Researcher: The target is an SH3 domain-containing protein from Photobacterium ganghwense.

Target sequence: MKLYKVTRQHRSEYPHPIHFAKGATLFVGEEYQGQEEWHNWFYCRTEDGAAGWVPEQIFKRITNDTAIALKSYTARELNVDEGDTLYGSTRMNGWIWCEFPNCSNKVETSGWVPIDNLTDACTLTQC

Starting minibinder sequence: SLLPALRAEAQRRYDEVERQMAKIGFKGMLAYNFRRYYENLDRDNPDALRRFIRHAKRFLAMLKRLEAAQ

Co-folded model of the target and the binder:
């Protein structure tokens, strides 16, 4: 994990982000290629009816229309304000999975944040 | 110079995609990434403009396929 400072606020527009556990069955639909160095996205549905875009490295195809999740995943985005400090980990398709360091008063404490809205936060002497 | 024509086409393709996203209520990471791509575009670089134009055409085609599947 690495420390980041938020340089531009972000607000999620997803009321119901797709989420699933490792081993879940996914129904795989439309493919989308983003920027050239990024993995493709696929529009997926879960057995319980949630839908959303999923990066291709999250699942393994079984048939043309079905796959199994290799990892737990959610499309949940994290609401952040300029000046917030976050731990960041996995980078994926222009986004970083982030967590608030101490967020007992937040409804959501983790989620995806655009890389462009973040900068390297500090040295060890400042943290 | 090719730059004015490429900038105009990039703007036109961006506007087409925005209209289609609004029409079908398309939101989330892909919408955000597309808007940031256009916002950060190096408008003095013809190759960057051409890459964006190709990308916007692919994105529009995908959005239209989603609409047709509804």

Modeller: All the structures and binding effects discussed here are predicted by computation, not measured.

Researcher: The first step changes the binder's N to H at position 33. I claim it binds better than the starting design, our reference. Agree or disagree?

Modeller: Disagree; it is predicted to bind far worse. N33, in helix 2, rests against target W38 and hydrogen-bonds to W95 and the backbone of N93. Histidine keeps the W95 bond but loses the backbone one, suggesting that the small amide fits this site better than a ring.

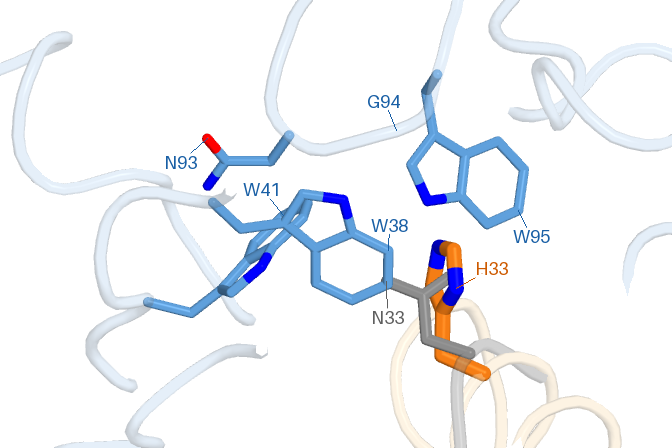
N to H at position 33, with the old side chain gray, the new one orange, and target residues including W38, N93 and W95 blue. Only one of the repeated predictions is pictured each time, with dashes for its possible hydrogen bonds; the description keeps to bonds found in a majority of the models.

Researcher: After L to V at position 3, K to E at 27, M to P at 29 and H to F at 55, does it bind more or less avidly?

Modeller: Far less avidly, by prediction, and no reliable complex emerges. In the reference, binder K27 lies against target E13, M29 sits among tryptophans, and H55 hydrogen-bonds to target Y32, while L3 makes no lasting contact. Charge repulsion or lost packing could contribute, but this step cannot separate the causes.

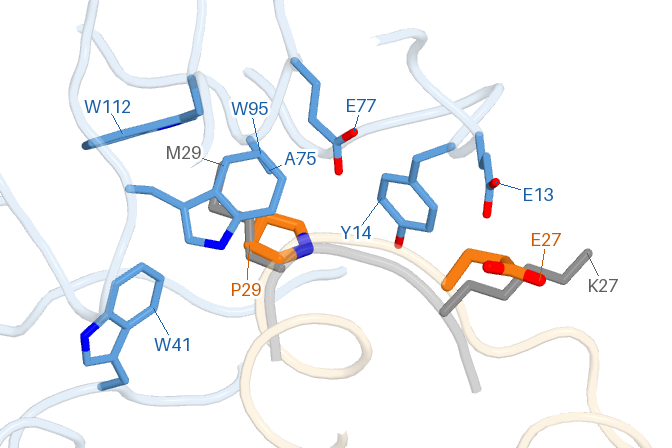
M to P at position 29 and K to E at 27, with target residues including E13, W41, E77 and W95.

Researcher: Would I regret ordering M to P at position 29 alone?

Modeller: Probably; predicted binding gets much worse. M29 nestles against target W41, A75, E77, W95 and W112, and its backbone hydrogen-bonds to E77. Proline touches Y14, W41 and W95 but loses the rest. It has less reach and no backbone NH to donate, which plausibly explains the damage.

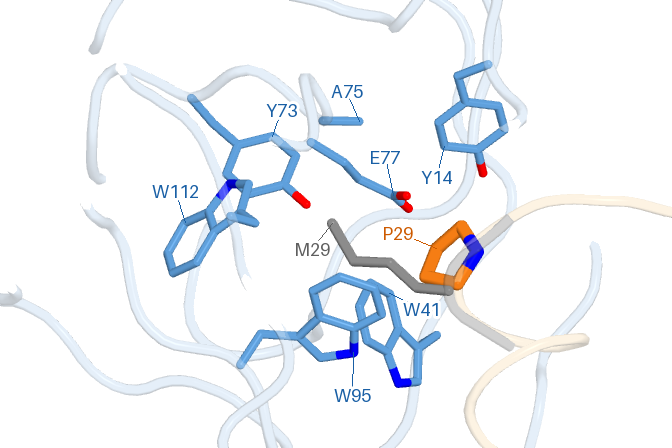
M to P at position 29, with target residues including Y14, W41, E77, W95 and W112.

Researcher: Is R to Q at position 65 an improvement or a regression?

Modeller: A large regression in predicted binding. R65, in helix 3, forms a salt bridge with target E30, which glutamine only grazes. Binder F26 also loses its packing against target W53, and binder M62 against E30, so the cost may spread beyond the substituted residue.

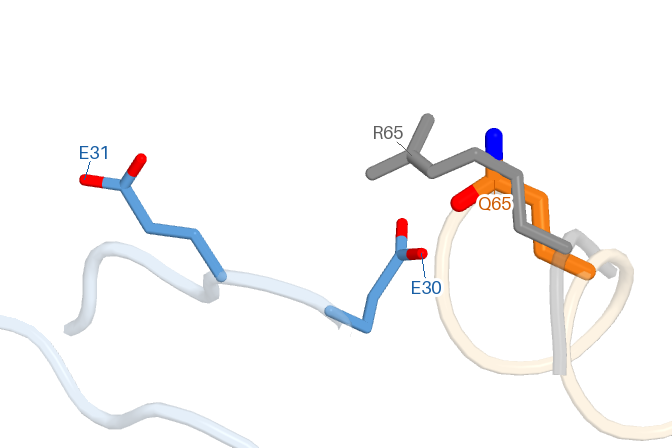
R to Q at position 65, with target E30 and E31.

Researcher: Suppose I claim that N to Q at position 33 beats the reference. Do you agree?

Modeller: No; its modelled binding is worse. Glutamine keeps the bond to the target's N93 backbone but loses the one to W95. The binder's R36 salt bridge and N40 hydrogen bond to target D116 also disappear. The amide's reach seems to matter as well as its chemistry.

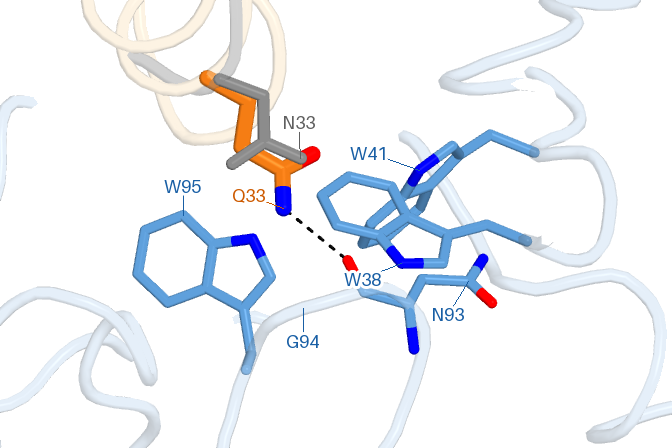
N to Q at position 33, with target residues including W38, N93 and W95.

Researcher: With R to N at position 65, is binding more or less avid?

Modeller: Apparently neither; the prediction is about the same. Asparagine replaces the salt bridge with a hydrogen bond to target E30 and still packs against it, while binder L66 gains contact with target Y43. Set beside glutamine, this suggests that staying in contact matters more than carrying a positive charge. The reference keeps R65.

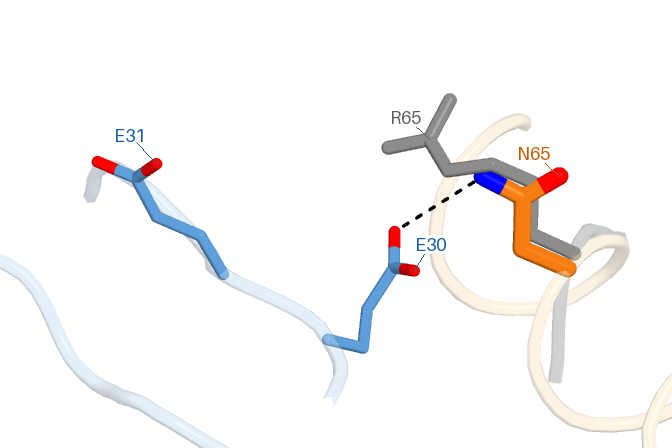
R to N at position 65, with target E30 and E31.

Researcher: Would I regret ordering M to V at position 29, F to L at 59, R to P at 65 and L to I at 66?

Modeller: Probably; expected binding is far worse, with no dependable placement on the target. The substitutions disturb M29's tryptophan pocket and helix 3's contacts with target Y32, E30 and W53. Valine may be too short and proline may disrupt the helix, but neither is tested alone.

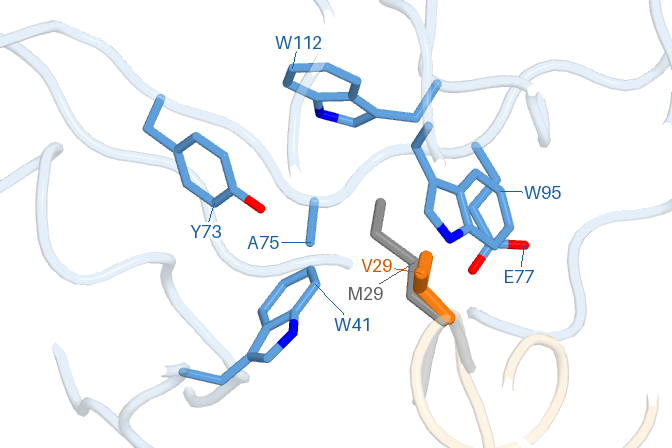
M to V at position 29, laid onto the reference pose, with target residues including W41, W95 and W112.

Researcher: Is E to Q at position 39 a gain or a regression?

Modeller: Neither; it is predicted to perform on par. E39, in helix 2, makes a salt bridge with target R8, whereas glutamine hardly reaches it. That charge pair appears to contribute little, as is common when water competes for the charges.

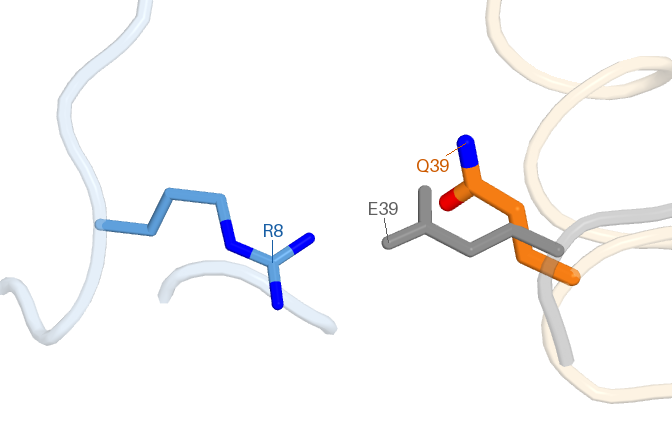
E to Q at position 39, with target R8.

Researcher: My claim is that L to F at position 66 makes a better binder. Agree or disagree?

Modeller: Agree, it is predicted to bind better. Near the end of helix 3, leucine lies against target E30 and W53, while phenylalanine meets Y43 and W53. An aromatic ring probably complements that aromatic patch better. This variant becomes the reference.

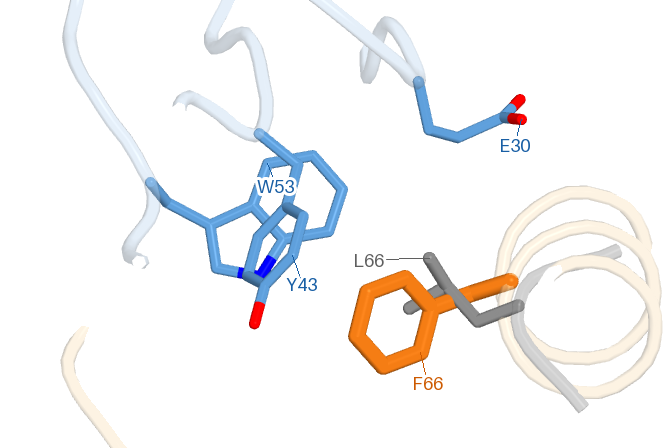
L to F at position 66, with target E30, Y43 and W53.

Researcher: After K to R at position 27, does it bind more or less avidly?

Modeller: Computed binding looks unchanged. Either side chain in this loop rests against target E13, and the positive charge is preserved. The backbone of binder G28 gains a hydrogen bond to E13 without evident benefit, so K27 stays.

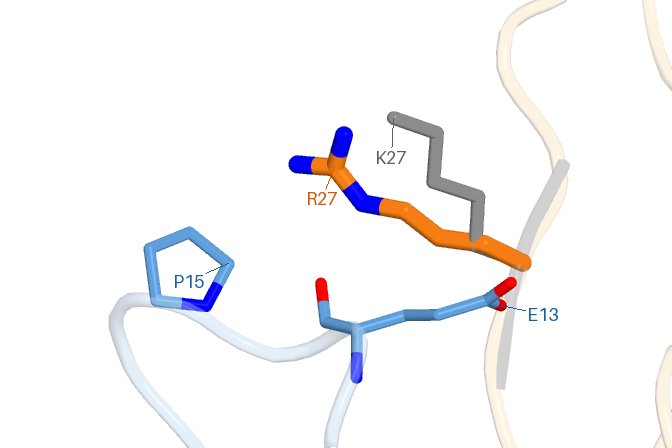
K to R at position 27, with target E13 and P15.

Researcher: Is L to M at position 30 something I'd regret ordering?

Modeller: Probably; predicted binding gets worse. Both side chains reach from helix 2 to target Y32, W41 and W53. Elsewhere, binder H55 gains packing with target Q35, and binder R58 loses it with Q33. These contacts don't clearly explain the decline, though flexible methionine may cost more to hold in place.

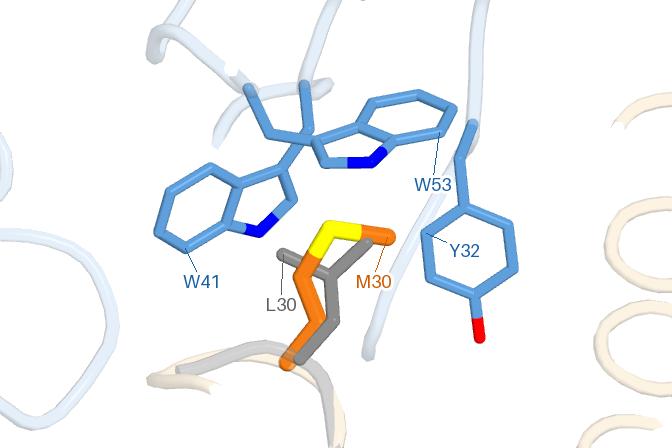
L to M at position 30, with target Y32, W41 and W53.

Researcher: Does E to S at position 39 improve on the reference or fall behind it?

Modeller: Neither; modelled binding is on par. Serine gives up the salt bridge to target R8 and finds no stable partner, and binder R58 stops packing against target Q33. Again the bridge looks dispensable. The reference is unchanged.

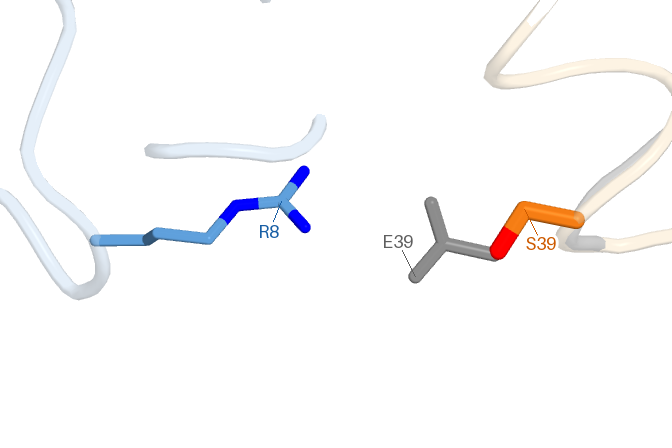
E to S at position 39, with target R8.

Researcher: Take N to D at position 33, E to D at 39, F to L at 59 and F to Y at 66. I claim this binds better. Agreed?

Modeller: No; it is predicted to bind far worse, and its pose is too uncertain to read contacts from. Aspartate's side chain cannot donate the hydrogen bond that binder N33 gives the target's N93 backbone, and leucine removes a ring lying against target Y32. Either could hurt, but no substitution is isolated.

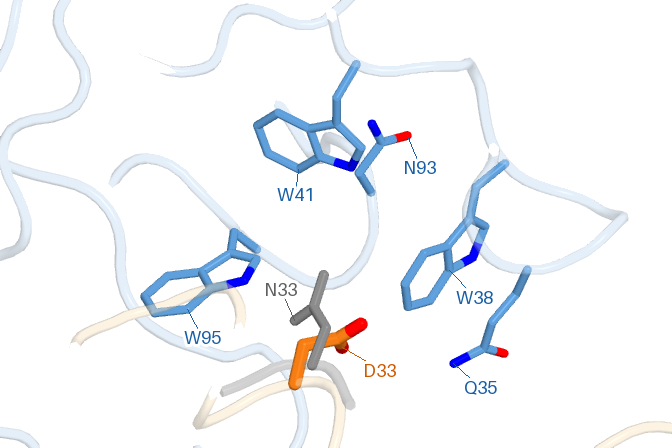
N to D at position 33, laid onto the reference pose, with target residues including W38, N93 and W95.

Researcher: Does F to W at position 59 make binding more or less avid?

Modeller: Less avid, the prediction suggests. Both rings contact target Y32, but with tryptophan the neighbouring binder R58 loses its packing against target Q33 and its hydrogen bonds to the Q33 and G34 backbone. The extra bulk may unsettle this part of helix 3.

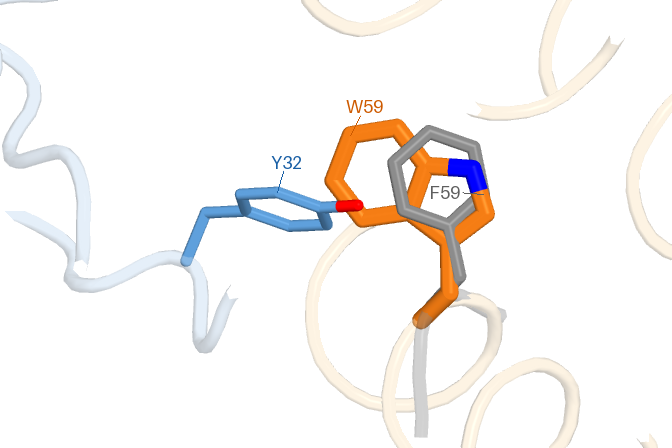
F to W at position 59, with target Y32.

Researcher: Would I regret R to H at position 58?

Modeller: Not really; expected binding is about unchanged. Histidine keeps the hydrogen bond to the target's Q33 backbone, while losing the Q33 packing and the G34 bond. A shorter donor seems sufficient, though the reference retains R58.

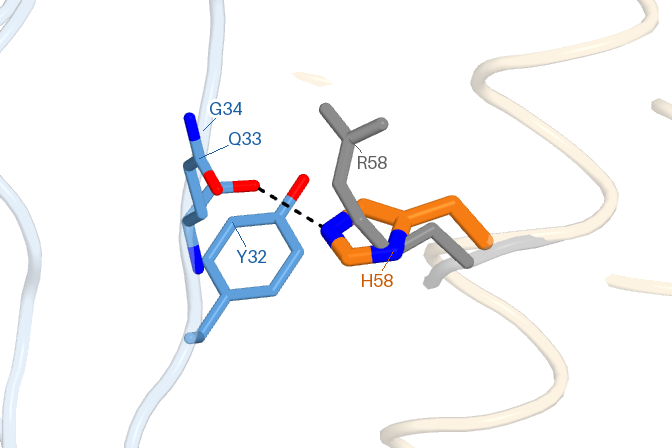
R to H at position 58, with target Y32, Q33 and G34.

Researcher: Consider K to R at position 27, R to Y at 36, E to K at 39 and R to Q at 65. Improvement or regression?

Modeller: A predicted regression. R27 still touches target E13, but Y36 only packs against target D116 where arginine forms a salt bridge. K39 puts positive charge near target R8, and Q65 scarcely meets target E30. Binder Y32 gains a hydrogen bond to R8, while binder N40 and R58 lose theirs to D116 and G34, respectively. Q65 is a suspect because it hurts the starting design on its own, but its share here is unknown.

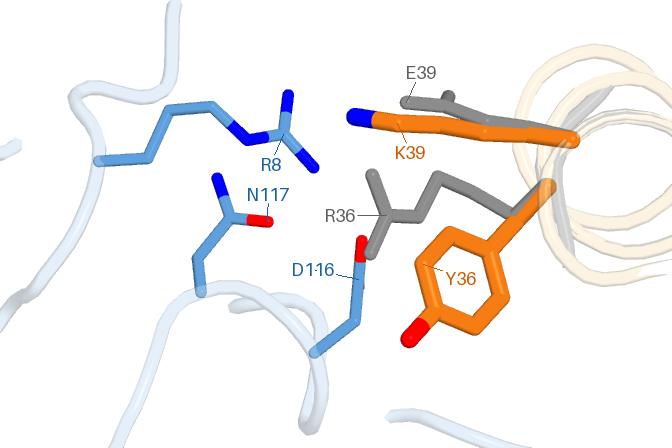
R to Y at position 36 and E to K at 39, with target R8, D116 and N117.

Researcher: Take Y to R at position 37, E to V at 39, R to Y at 65 and F to Y at 66. I claim this beats the reference. Agree or disagree?

Modeller: Agree; predicted binding improves, and all four substitutions enter the reference. Position 37 trades packing against target Q35 for a salt bridge with E36, while V39 lets go of target R8. Y65 gives up the salt bridge to target E30 but hydrogen-bonds to its backbone and lies against E30, Y43 and W53. Y66 keeps target Y43 and leaves W53.

Elsewhere, binder K27 gains a salt bridge to target E13, and binder Y32 and the A69 backbone gain hydrogen bonds to target R8 and R45, respectively. Binder N40 loses its bond to D116. Broader aromatic packing and new charge pairs may explain the gain, but the credit belongs to the set.

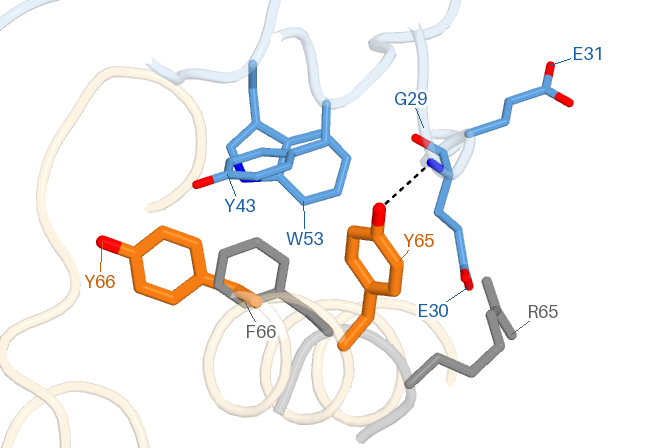
R to Y at position 65 and F to Y at 66, with target residues including E30, Y43 and W53.

Researcher: After F to A at position 26, G to S at 28, R to Q at 36 and Y to W at 65, is binding more or less avid?

Modeller: Far less avid in the prediction, with no trustworthy bound arrangement. Alanine removes a ring that meets target W53, and glutamine cannot form the salt bridge to target D116. Serine may constrain the loop near target Y14 and E77, and tryptophan may not reproduce tyrosine's fit by target E30. Their separate effects remain unresolved.

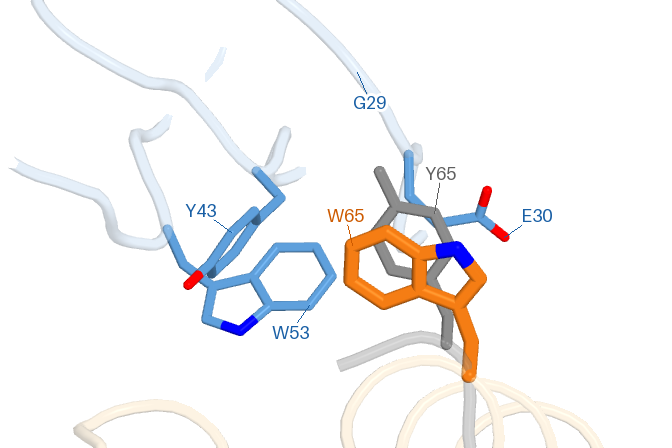
Y to W at position 65, laid onto the reference pose, with target G29, E30, Y43 and W53.

Researcher: Which design is best overall?

Modeller: The one carrying Y to R at position 37, E to V at 39, R to Y at 65 and L to Y at 66, the last by way of F. It is predicted to bind far better than the start, with a confidently modelled interface.

Its sequence is: SLLPALRAEAQRRYDEVERQMAKIGFKGMLAYNFRRRYVNLDRDNPDALRRFIRHAKRFLAMLKYYEAAQ

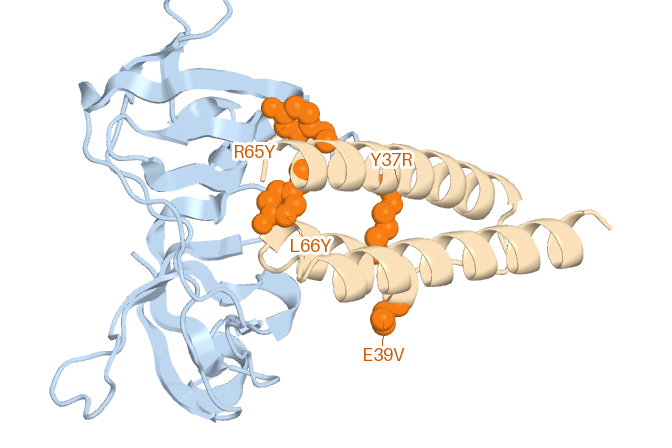
The final complex, with the target pale blue, the binder pale orange and side chains that differ from the start as orange spheres.

Researcher: What does this target want from a binder?

Modeller: The predictions favor a close fit between helix 2 and the target's aromatic residues: methionine at 29 reaching W41, W95 and W112, leucine at 30 against Y32, W41 and W53, and asparagine at 33 bonding to W95 and the N93 backbone. Around that core, the best design pairs binder K27, R36 and R37 with target E13, D116 and E36, and rests binder F26 and Y32 against target W53 and W95, respectively.

On helix 3, they favor phenylalanine at 59 and aromatic side chains at 65 and 66, facing the target's Y43 and W53 patch, although only F66 shows a gain in isolation. Position 58 accepts arginine or histidine as a hydrogen-bond donor, and 39 tolerates losing its charge.

They argue against proline at 29, methionine at 30, histidine or glutamine at 33, tryptophan at 59 and glutamine at 65. In the core, even a chemically similar side chain can weaken predicted binding if its length or shape differs.